The starting design was a 66-residue minibinder that laid its single strand along a strand of the tellurium resistance protein TehB from Sulfurimonas sp., with its second helix resting on a neighbouring hydrophobic patch. Nothing here was measured; all structures and effects on binding were predicted.

Target sequence: MQEDKQRWNDRYLDNPMPQSVSPLLEKYIGHAKVGQAIDVACGTGRNTHFLADLGFHVDAVDISDYALERVKNSSTIKKIDTDLDKYNLAPNKYDLIVNVNYLNRRLVSQMKDALKSGGVLVFETFIVAHGDFNLPTTNLDYLLRKNELLHSFIGLNIIYYEERVDVNLRGEKIKVASLVAKKA

Starting binder: SPEAEETRRALEQIVRARAAAEAAEGTEDSRLVLDLSPFPARFARSALMEALGMNVGELERYLASQ

The predicted pose of the binder on its target:
């Protein structure tokens, strides 16, 4: 697990990372009650900061201490430096769960349980792709399959689902799945 | 019934979106978009559950039989 921390720290050093709020989160934030939020694999905090500015109390979770150092210190942001392979989400805690550019399938069922009634999930990450597409990681366990994100959360009330070809910060083609859902 | 008709309308939207995505498959324009916000949640969910496991052709035949 210390080796995983070092690899994630190295990725933040070696790769351009998005610095502005996720467009998906920004577009759909109005569906969420302002309250308790978690930013899963928050990186340097672009989404965490957006949520805190709106009045959310945010659990900002990442394995990278390098990334968490760049998250602002605030009374409404709780920085959690932990391995997400071992972290567990408390049930019935969150008005909003944000998961962007990360995949841990172990957490899927926990995310559903961790949402409060009326809680919102915003989830966007990469789909495995072939041919002239860029794979953002060599570890395919971090990549969705076609339709997987929709099927994983089909029990929630789906507000929006998209699968698309997109372009990363280096101009390379990628595939992305985006989901917004609400717990009854 | 009104409930069945609302679910049918959501299914038609899902079929249309999937057909468009299949037609564009392999191109830079390849995109599946399901904006279900216009439908009451229970009907959108029912339509999605019925659409699971059926391809576009099967869904089109199913809708025609309704």
């Amino acid at each position: 697990m210390q080796e995983d921390k070092q690899r994630w720290n190295d990725r933040y050093l070696d790769n351009p990372m998005p610095q502005s709020v996720s467009p998906l989160l920004e577009k759909y934030i109005g569906h969420a009650k302002v309250g308790q939020a978690i930013d899963v694999a928050c990186g340097t905090g672009r989404n965490t900061h957006f949520l805190a500015d709106l009045g959310f109390h945010v659990d900002a979770v990442d394995i990278s201490d390098y990334a968490l150092e760049r998250v602002k210190n605030s009374s409404t942001i709780k920085k959690i430096d932990t391995d997400l392979d071992k972290y567990n989400l408390a049930p019935n805690k969150y008005d909003l769960i944000v998961n962007v550019n990360y995949l841990n399938r172990r957490l899927v069922s926990q995310m559903k349980d961790a949402l409060k009634s009326g809680g919102v999930l915003v989830f966007e990450t990469f789909i495995v792709a072939h041919g002239d597409f860029n794979l953002p990681t060599t570890n395919l366990d971090y990549l969705l399959r076609k339709n997987e994100l929709l099927h994983s959360f089909i029990g929630l009330n789906i507000i929006y689902y998209e699968e698309r070809v997109d372009v990363n910060l280096r101009g390379e083609k990628i595939k992305v799945a985006s989901l917004v859902a609400k717990k009854a | 019934s009104p409930e069945a008709e609302e679910t049918r309308r959501a299914l038609e939207q899902i079929v249309r979106a999937r057909a468009a995505a299949e037609a564009a498959e392999g191109t830079e324009d390849s995109r599946l978009v399901l904006d279900l916000s216009p439908f009451p949640a229970r009907f959108a969910r029912s339509a999605l559950m019925e659409a699971l496991g059926m391809n576009v052709g099967e869904l089109e035949r199913y809708l025609a039989s309704q």

Binder Leu32, Leu34, Leu36 and Ser37 made backbone hydrogen bonds with target Glu163, Tyr161 and Ile159. On the second helix, Leu48, Met49 and Leu52 covered target His151, Ile154 and Ile158, while loop residue Glu25 formed a salt bridge with target Lys146. Below, residues numbered above 66 belong to the target and all others to the binder. Each mutant was built on the best design so far, the baseline.

Glu3→Asp/Pro40→Arg likely made the binder much tighter than the starting design. Neither position, in the first helix and a loop respectively, touched the target steadily before or after. Elsewhere, Glu22 gained a salt bridge with target Lys146, and Arg31 shifted its packing from Glu162 to Arg164, so the benefit may have been indirect. Both swaps entered the baseline.

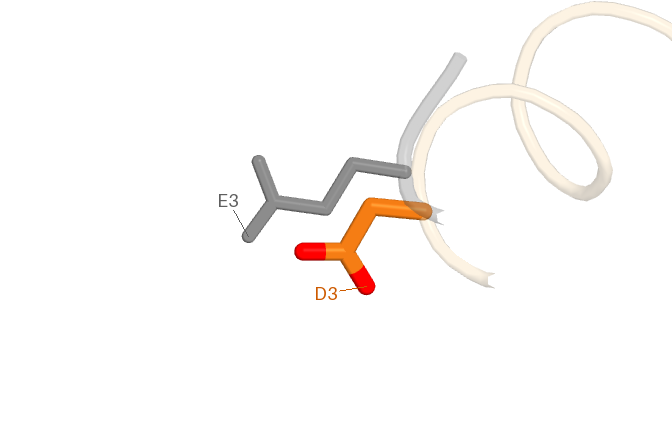
Glu3→Asp, with the old binder laid onto the new pose and no target residue near enough to draw; close-ups show old side chains gray, new ones orange and target residues blue. Here and below, any dashes link polar atoms that lie close in one sampled model; the text goes by what most predictions agree on, which may be fewer bonds.

In the Leu34→Met/Met49→Lys mutant, predicted recognition of the target was far poorer than in the baseline. Strand residue Leu34 had lain against target Tyr161 and Met49 against Ile154, but the mutant could not be placed reliably. A more flexible chain on the aromatic ring, or a charge beside the hydrophobic patch, could have been responsible.

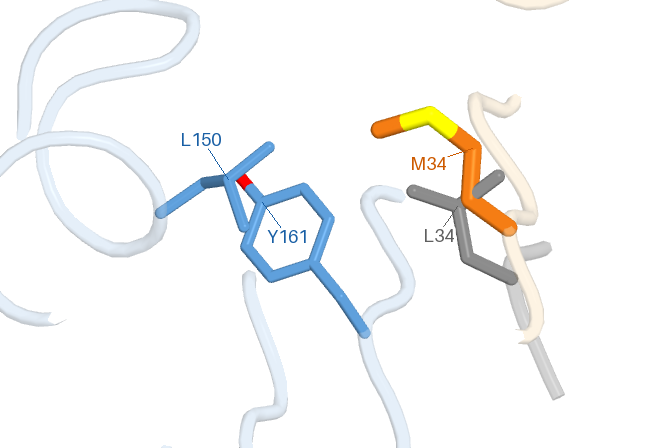
Leu34→Met beside target Leu150 and Tyr161.

For predicted binding, Leu32→Glu/Leu36→Ile/Leu48→Phe was a large step backward. Leu32 had rested on target Tyr161, Leu36 on Ile158, and Leu48 on Ile154 and Ile158. No dependable complex emerged, perhaps because added charge, altered branching or a bulky ring disturbed these nonpolar contacts.

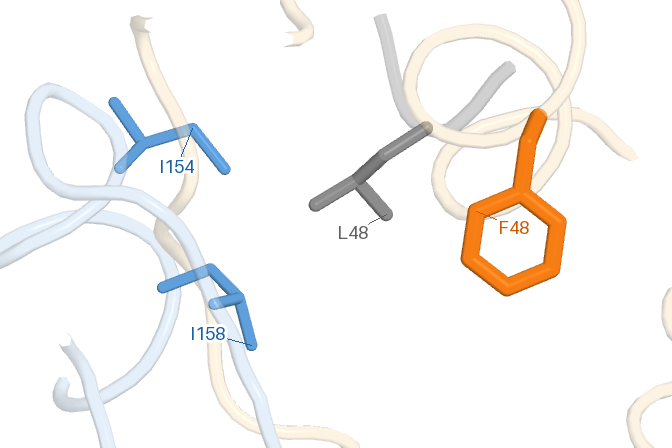
Leu48→Phe, overlaid on the earlier pose, with target Ile154 and Ile158.

Arg18→Met/Ala41→Pro likely left the binder neither tighter nor looser. Position 18, in the first helix, still had no steady partner, and Pro41 met target Asn157 as alanine had. Leu48 and Leu52 gained contact with Leu150, and Leu52 with His151, without evident benefit. The baseline was unchanged.

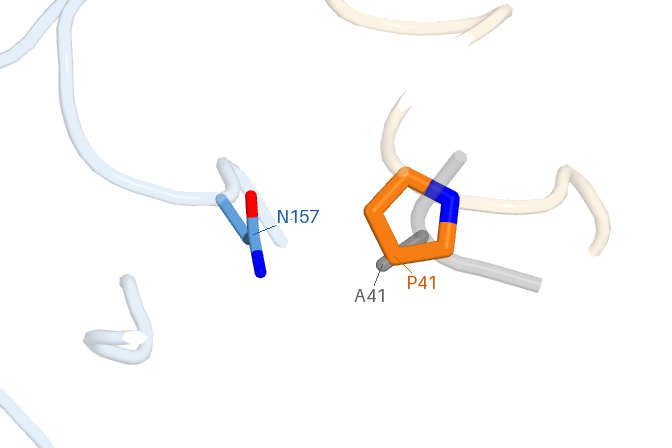
Ala41→Pro beside target Asn157.

With Leu36→Trp/Leu48→Ile, modelled recognition fell far below the baseline. Both leucines had touched target Ile158, with Leu48 also reaching Ile154, and the mutant had no trustworthy placement. This shared site may not have accommodated a large indole or a differently branched chain.

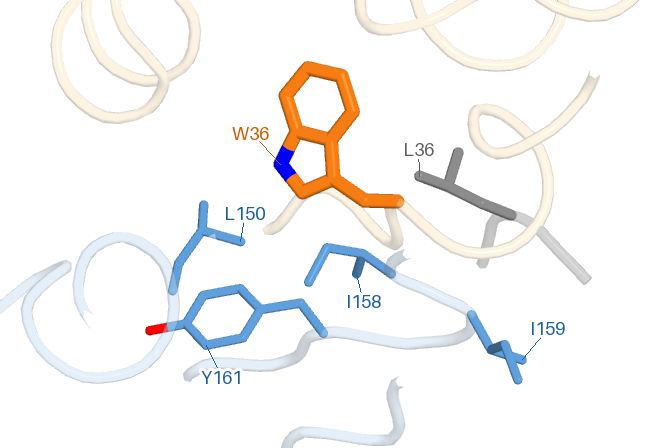
Leu36→Trp, overlaid on the earlier pose, with target Leu150, Ile158, Ile159 and Tyr161.

In computed binding, Leu32→Phe/Ser37→Lys/Ala41→Gly was a major loss. The original residues had engaged target Tyr161 and Glu163, the Ile159 backbone, and Asn157, respectively; the new arrangement was uncertain. Phenylalanine may have crowded the strand pairing, or glycine loosened the second helix, but the swaps were not separated.

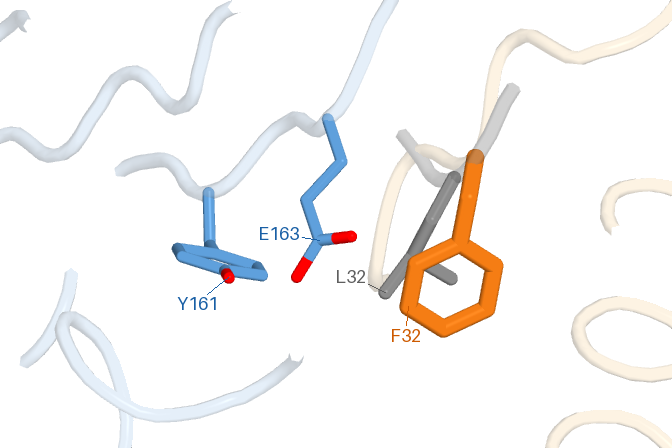
Leu32→Phe beside target Tyr161 and Glu163.

Glu28→Pro/Leu34→Thr likely gave a much looser binder. Loop residue Glu28 had formed a salt bridge with target Lys173, and Leu34 had covered Tyr161. No reliable pose remained, plausibly because proline removed the charge or threonine offered the ring less nonpolar surface.

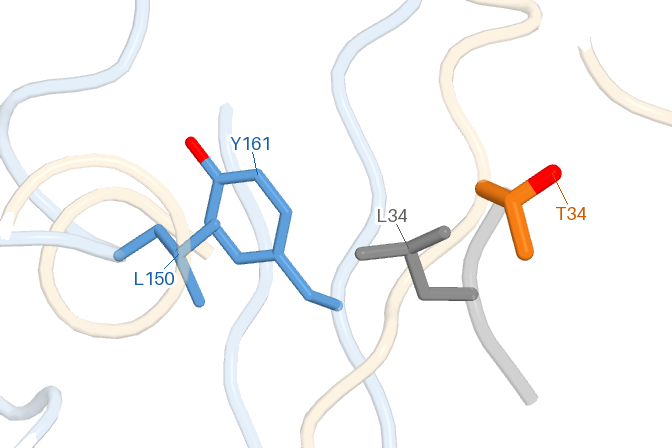
Leu34→Thr, overlaid on the earlier pose, with target Leu150 and Tyr161.

In the Glu22→Ala/Arg45→Gly mutant, recognition was predicted to be far weaker. Glu22 had paired with target Lys146, and Arg45, on the second helix, had hydrogen-bonded to the Gly155 backbone. Neither replacement had a side chain capable of those bonds, which may explain why no convincing complex formed.

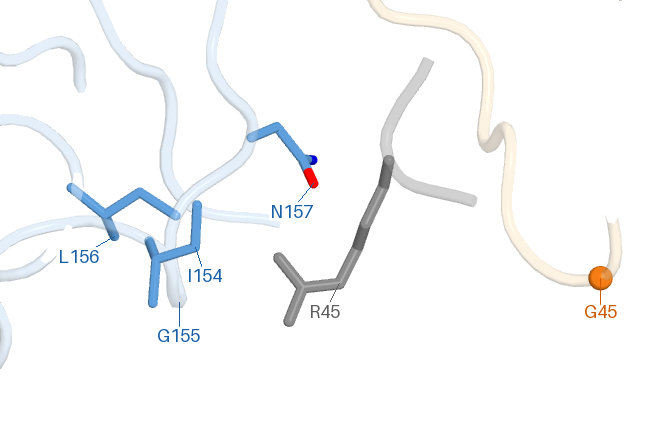
Arg45→Gly, overlaid on the earlier pose, with target Ile154, Gly155, Leu156 and Asn157.

For expected binding, Glu22→Asp/Ser30→Gly was a large setback. Glu22 had reached target Lys146, whereas Ser30 had only grazed Glu163, Arg164 and Val165. The mutant's position was unresolved. Aspartate kept the charge with less reach, and glycine may have made the loop before the strand too mobile.

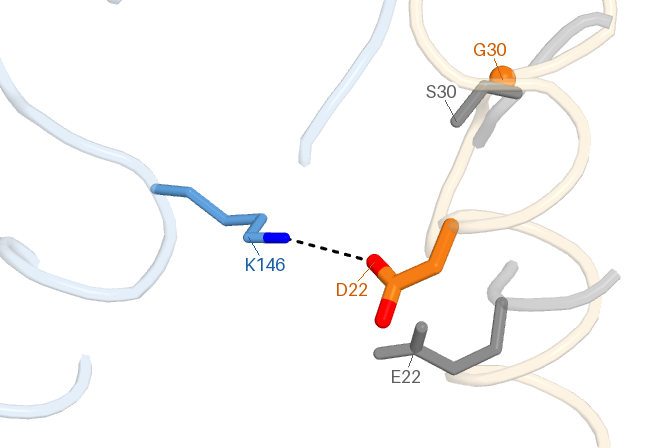
Glu22→Asp/Ser30→Gly with target Lys146.

Glu28→Asn/Leu48→Met/Leu52→Trp likely made the binder looser than the baseline. Trp52 spread from target Ile154 onto Leu150 and His151, hydrogen-bonding to the histidine, while Met48 traded Ile158 for Leu150. Asn28 held Lys173 by a hydrogen bond instead of a salt bridge, and Glu22 lost its bridge to Lys146, although Glu25 gained packing there. The lost charge pairs or Ile158 contact may have outweighed the additions.

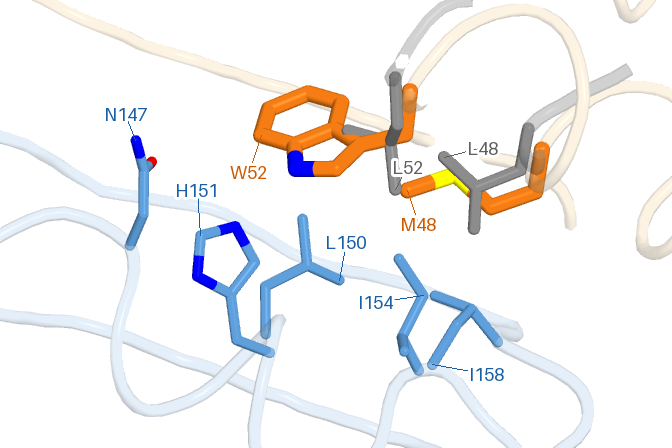
Leu48→Met/Leu52→Trp with target Asn147, Leu150, His151, Ile154 and Ile158.

In the Ala41→Pro/Met49→Arg/Glu50→Met mutant, predicted recognition improved. Pro41 and Arg49 kept the existing contacts with target Asn157 and Ile154, and position 50 still had no steady partner. Leu52 gained Asn147 and Leu150, and Leu32 settled against Glu163, while the Glu22 and Glu28 salt bridges and the Asp35 contact with Tyr160 disappeared. The second helix may have seated better, although Pro41 had brought no gain alongside Met18. All three swaps joined the baseline.

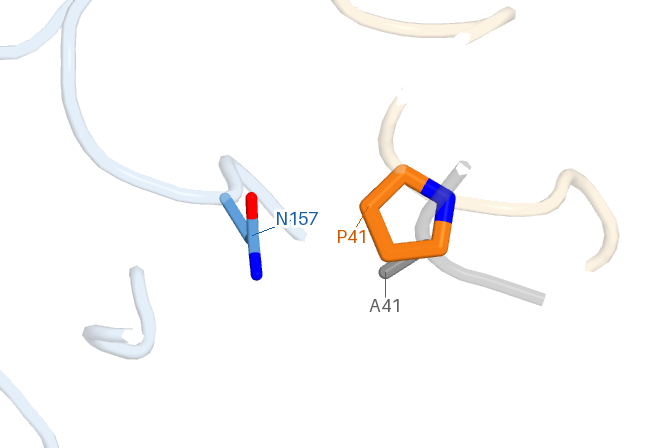
Ala41→Pro next to target Asn157.

In modelled binding, Leu32→His/Pro41→Lys was a large step down from the new baseline. Leu32 had lain against target Tyr161 and Glu163, and Pro41 against Asn157. The mutant lacked a credible pose, possibly because more polar side chains suited one or both sites poorly.

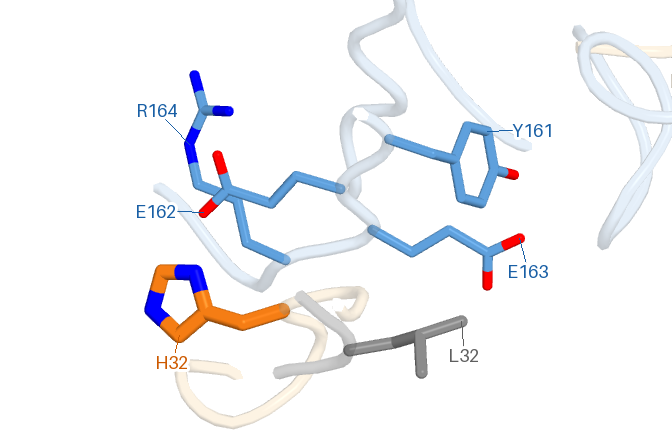
Leu32→His, overlaid on the earlier pose, with target Tyr161, Glu162, Glu163 and Arg164.

Leu36→Phe/Leu48→Asn likely loosened binding greatly. Phe36 kept the backbone bond to target Ile159 and added contact with Ile158, whereas Asn48 lost Ile158 and retained only Ile154. Asp35 regained Tyr160, but Ser37 lost its bond to Ile159, and Arg49 and Leu32 their packing against Ile154 and Glu163. A polar amide on the hydrophobic patch was a plausible cause, as was the bulkier ring.

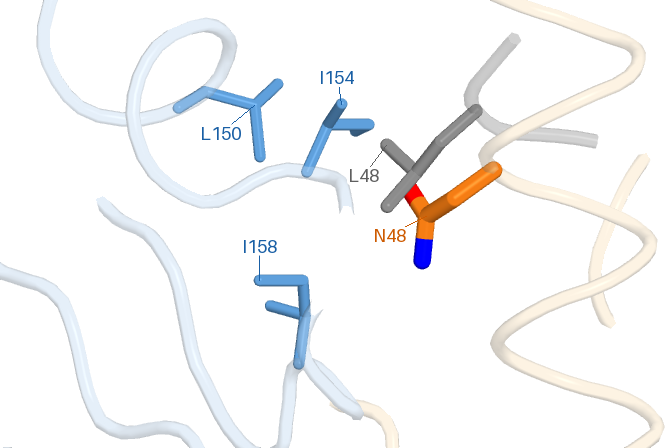
Leu48→Asn beside target Leu150, Ile154 and Ile158.

With Leu32→Asp/Leu36→Gln/Leu48→Ala, computed recognition was far poorer. The leucines had supplied backbone bonds to target Glu163 and Ile159 and nonpolar cover for Tyr161, Ile154 and Ile158. No reliable placement was found, probably because the polar or smaller replacements removed too much hydrophobic surface.

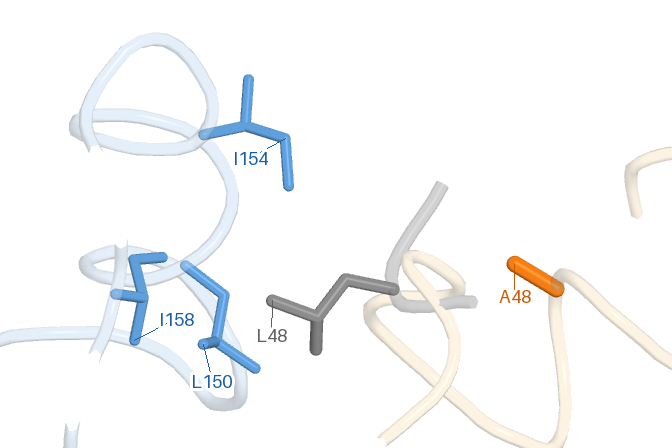
Leu48→Ala, overlaid on the earlier pose, with target Leu150, Ile154 and Ile158.

For predicted binding, Glu12→Ile/Phe43→Met was neither a gain nor a loss. These positions, one in each of the first two helices, had no lasting target contact before or after, and the swaps were not kept.

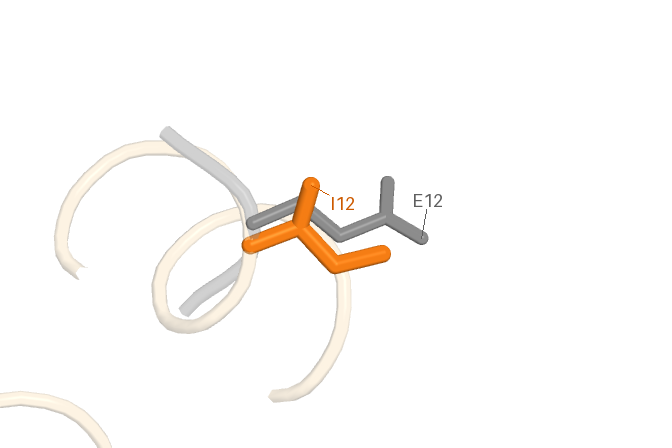
Glu12→Ile, with no target residue near enough to draw.

Gln13→Tyr/Arg18→Met likely made the binder tighter. Neither of these first-helix positions had held the target before; Tyr13 still did not, and Met18 only brushed Leu150. Elsewhere, Glu22 regained Lys146, Leu36 regained Ile158 and Leu48 reached Leu150, while Leu32 lost its packing against Glu163 and Ser37 its bond to Ile159. The effect may have been indirect, and Met18 could not take sole credit, having appeared in a neutral mutant. Both swaps were carried forward.

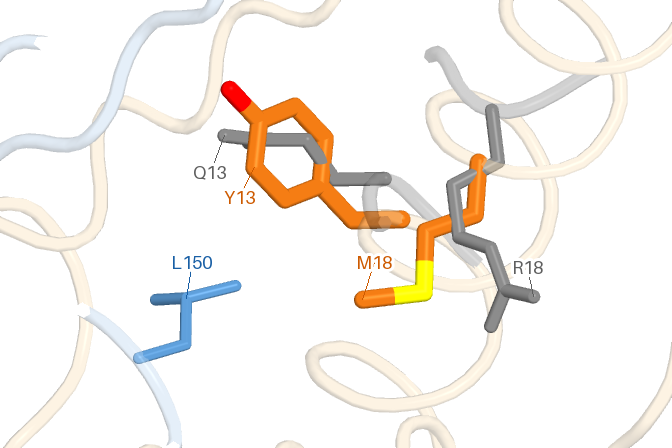
Gln13→Tyr/Arg18→Met with target Leu150.

In the Glu28→Phe/Leu34→Phe mutant, predicted recognition was far below the baseline. Phe28 replaced the salt bridge to target Lys173 with packing against Val165 and Lys173. Phe34 kept both interactions with Tyr161 and added Leu150, but Glu22 lost Lys146. The added aromatic surface apparently could not compensate for lost charge pairs or a poorer fit.

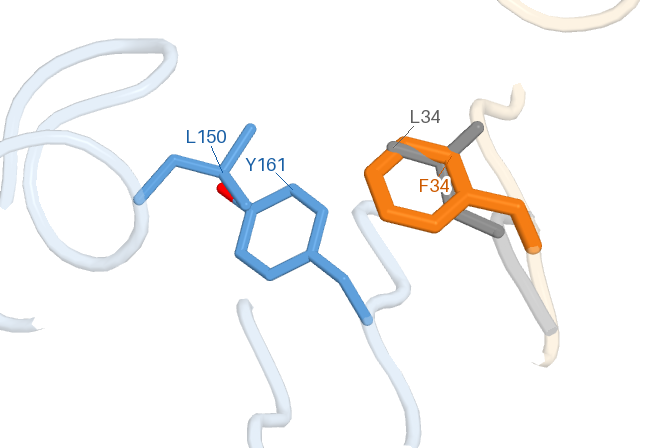
Leu34→Phe beside target Leu150 and Tyr161.

The best design overall carried Glu3→Asp/Gln13→Tyr/Arg18→Met/Pro40→Arg/Ala41→Pro/Met49→Arg/Glu50→Met. It was predicted to bind far better than the start, with a confidently modelled interface.

Final binder: SPDAEETRRALEYIVRAMAAAEAAEGTEDSRLVLDLSPFRPRFARSALRMALGMNVGELERYLASQ

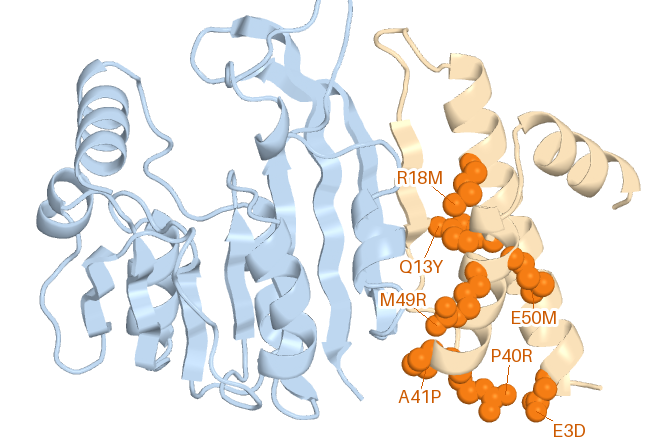
The whole final complex, with the target pale blue, the binder pale orange and side chains that differ from the start as orange spheres.

The predictions favored a binder whose backbone at positions 32, 34 and 36 paired with target Glu163, Tyr161 and Ile159. Leucine was the preferred side chain at 32 and 34, against Tyr161, at 36, against Ile158, and at 48, against Leu150, Ile154 and Ile158. Every mutant that altered one of these fared worse, although none was a single swap. Val33, Pro41, Arg49 and Leu52 extended the packing, and Arg45 hydrogen-bonded to target Asn157 and the Ile154 backbone.

Around this core, the favored design matched charges: glutamates at 22 and 25 for target Lys146, Glu28 for Lys173, and Arg31 for Glu162. Individual salt bridges could lapse even in an improved mutant, and the predicted gains came from swaps at or beyond the interface edge. The predictions argued against polar, smaller, aromatic or reshaped side chains at the four core leucines and, more tentatively, against replacing Glu22 or Glu28 or introducing glycine near the interface.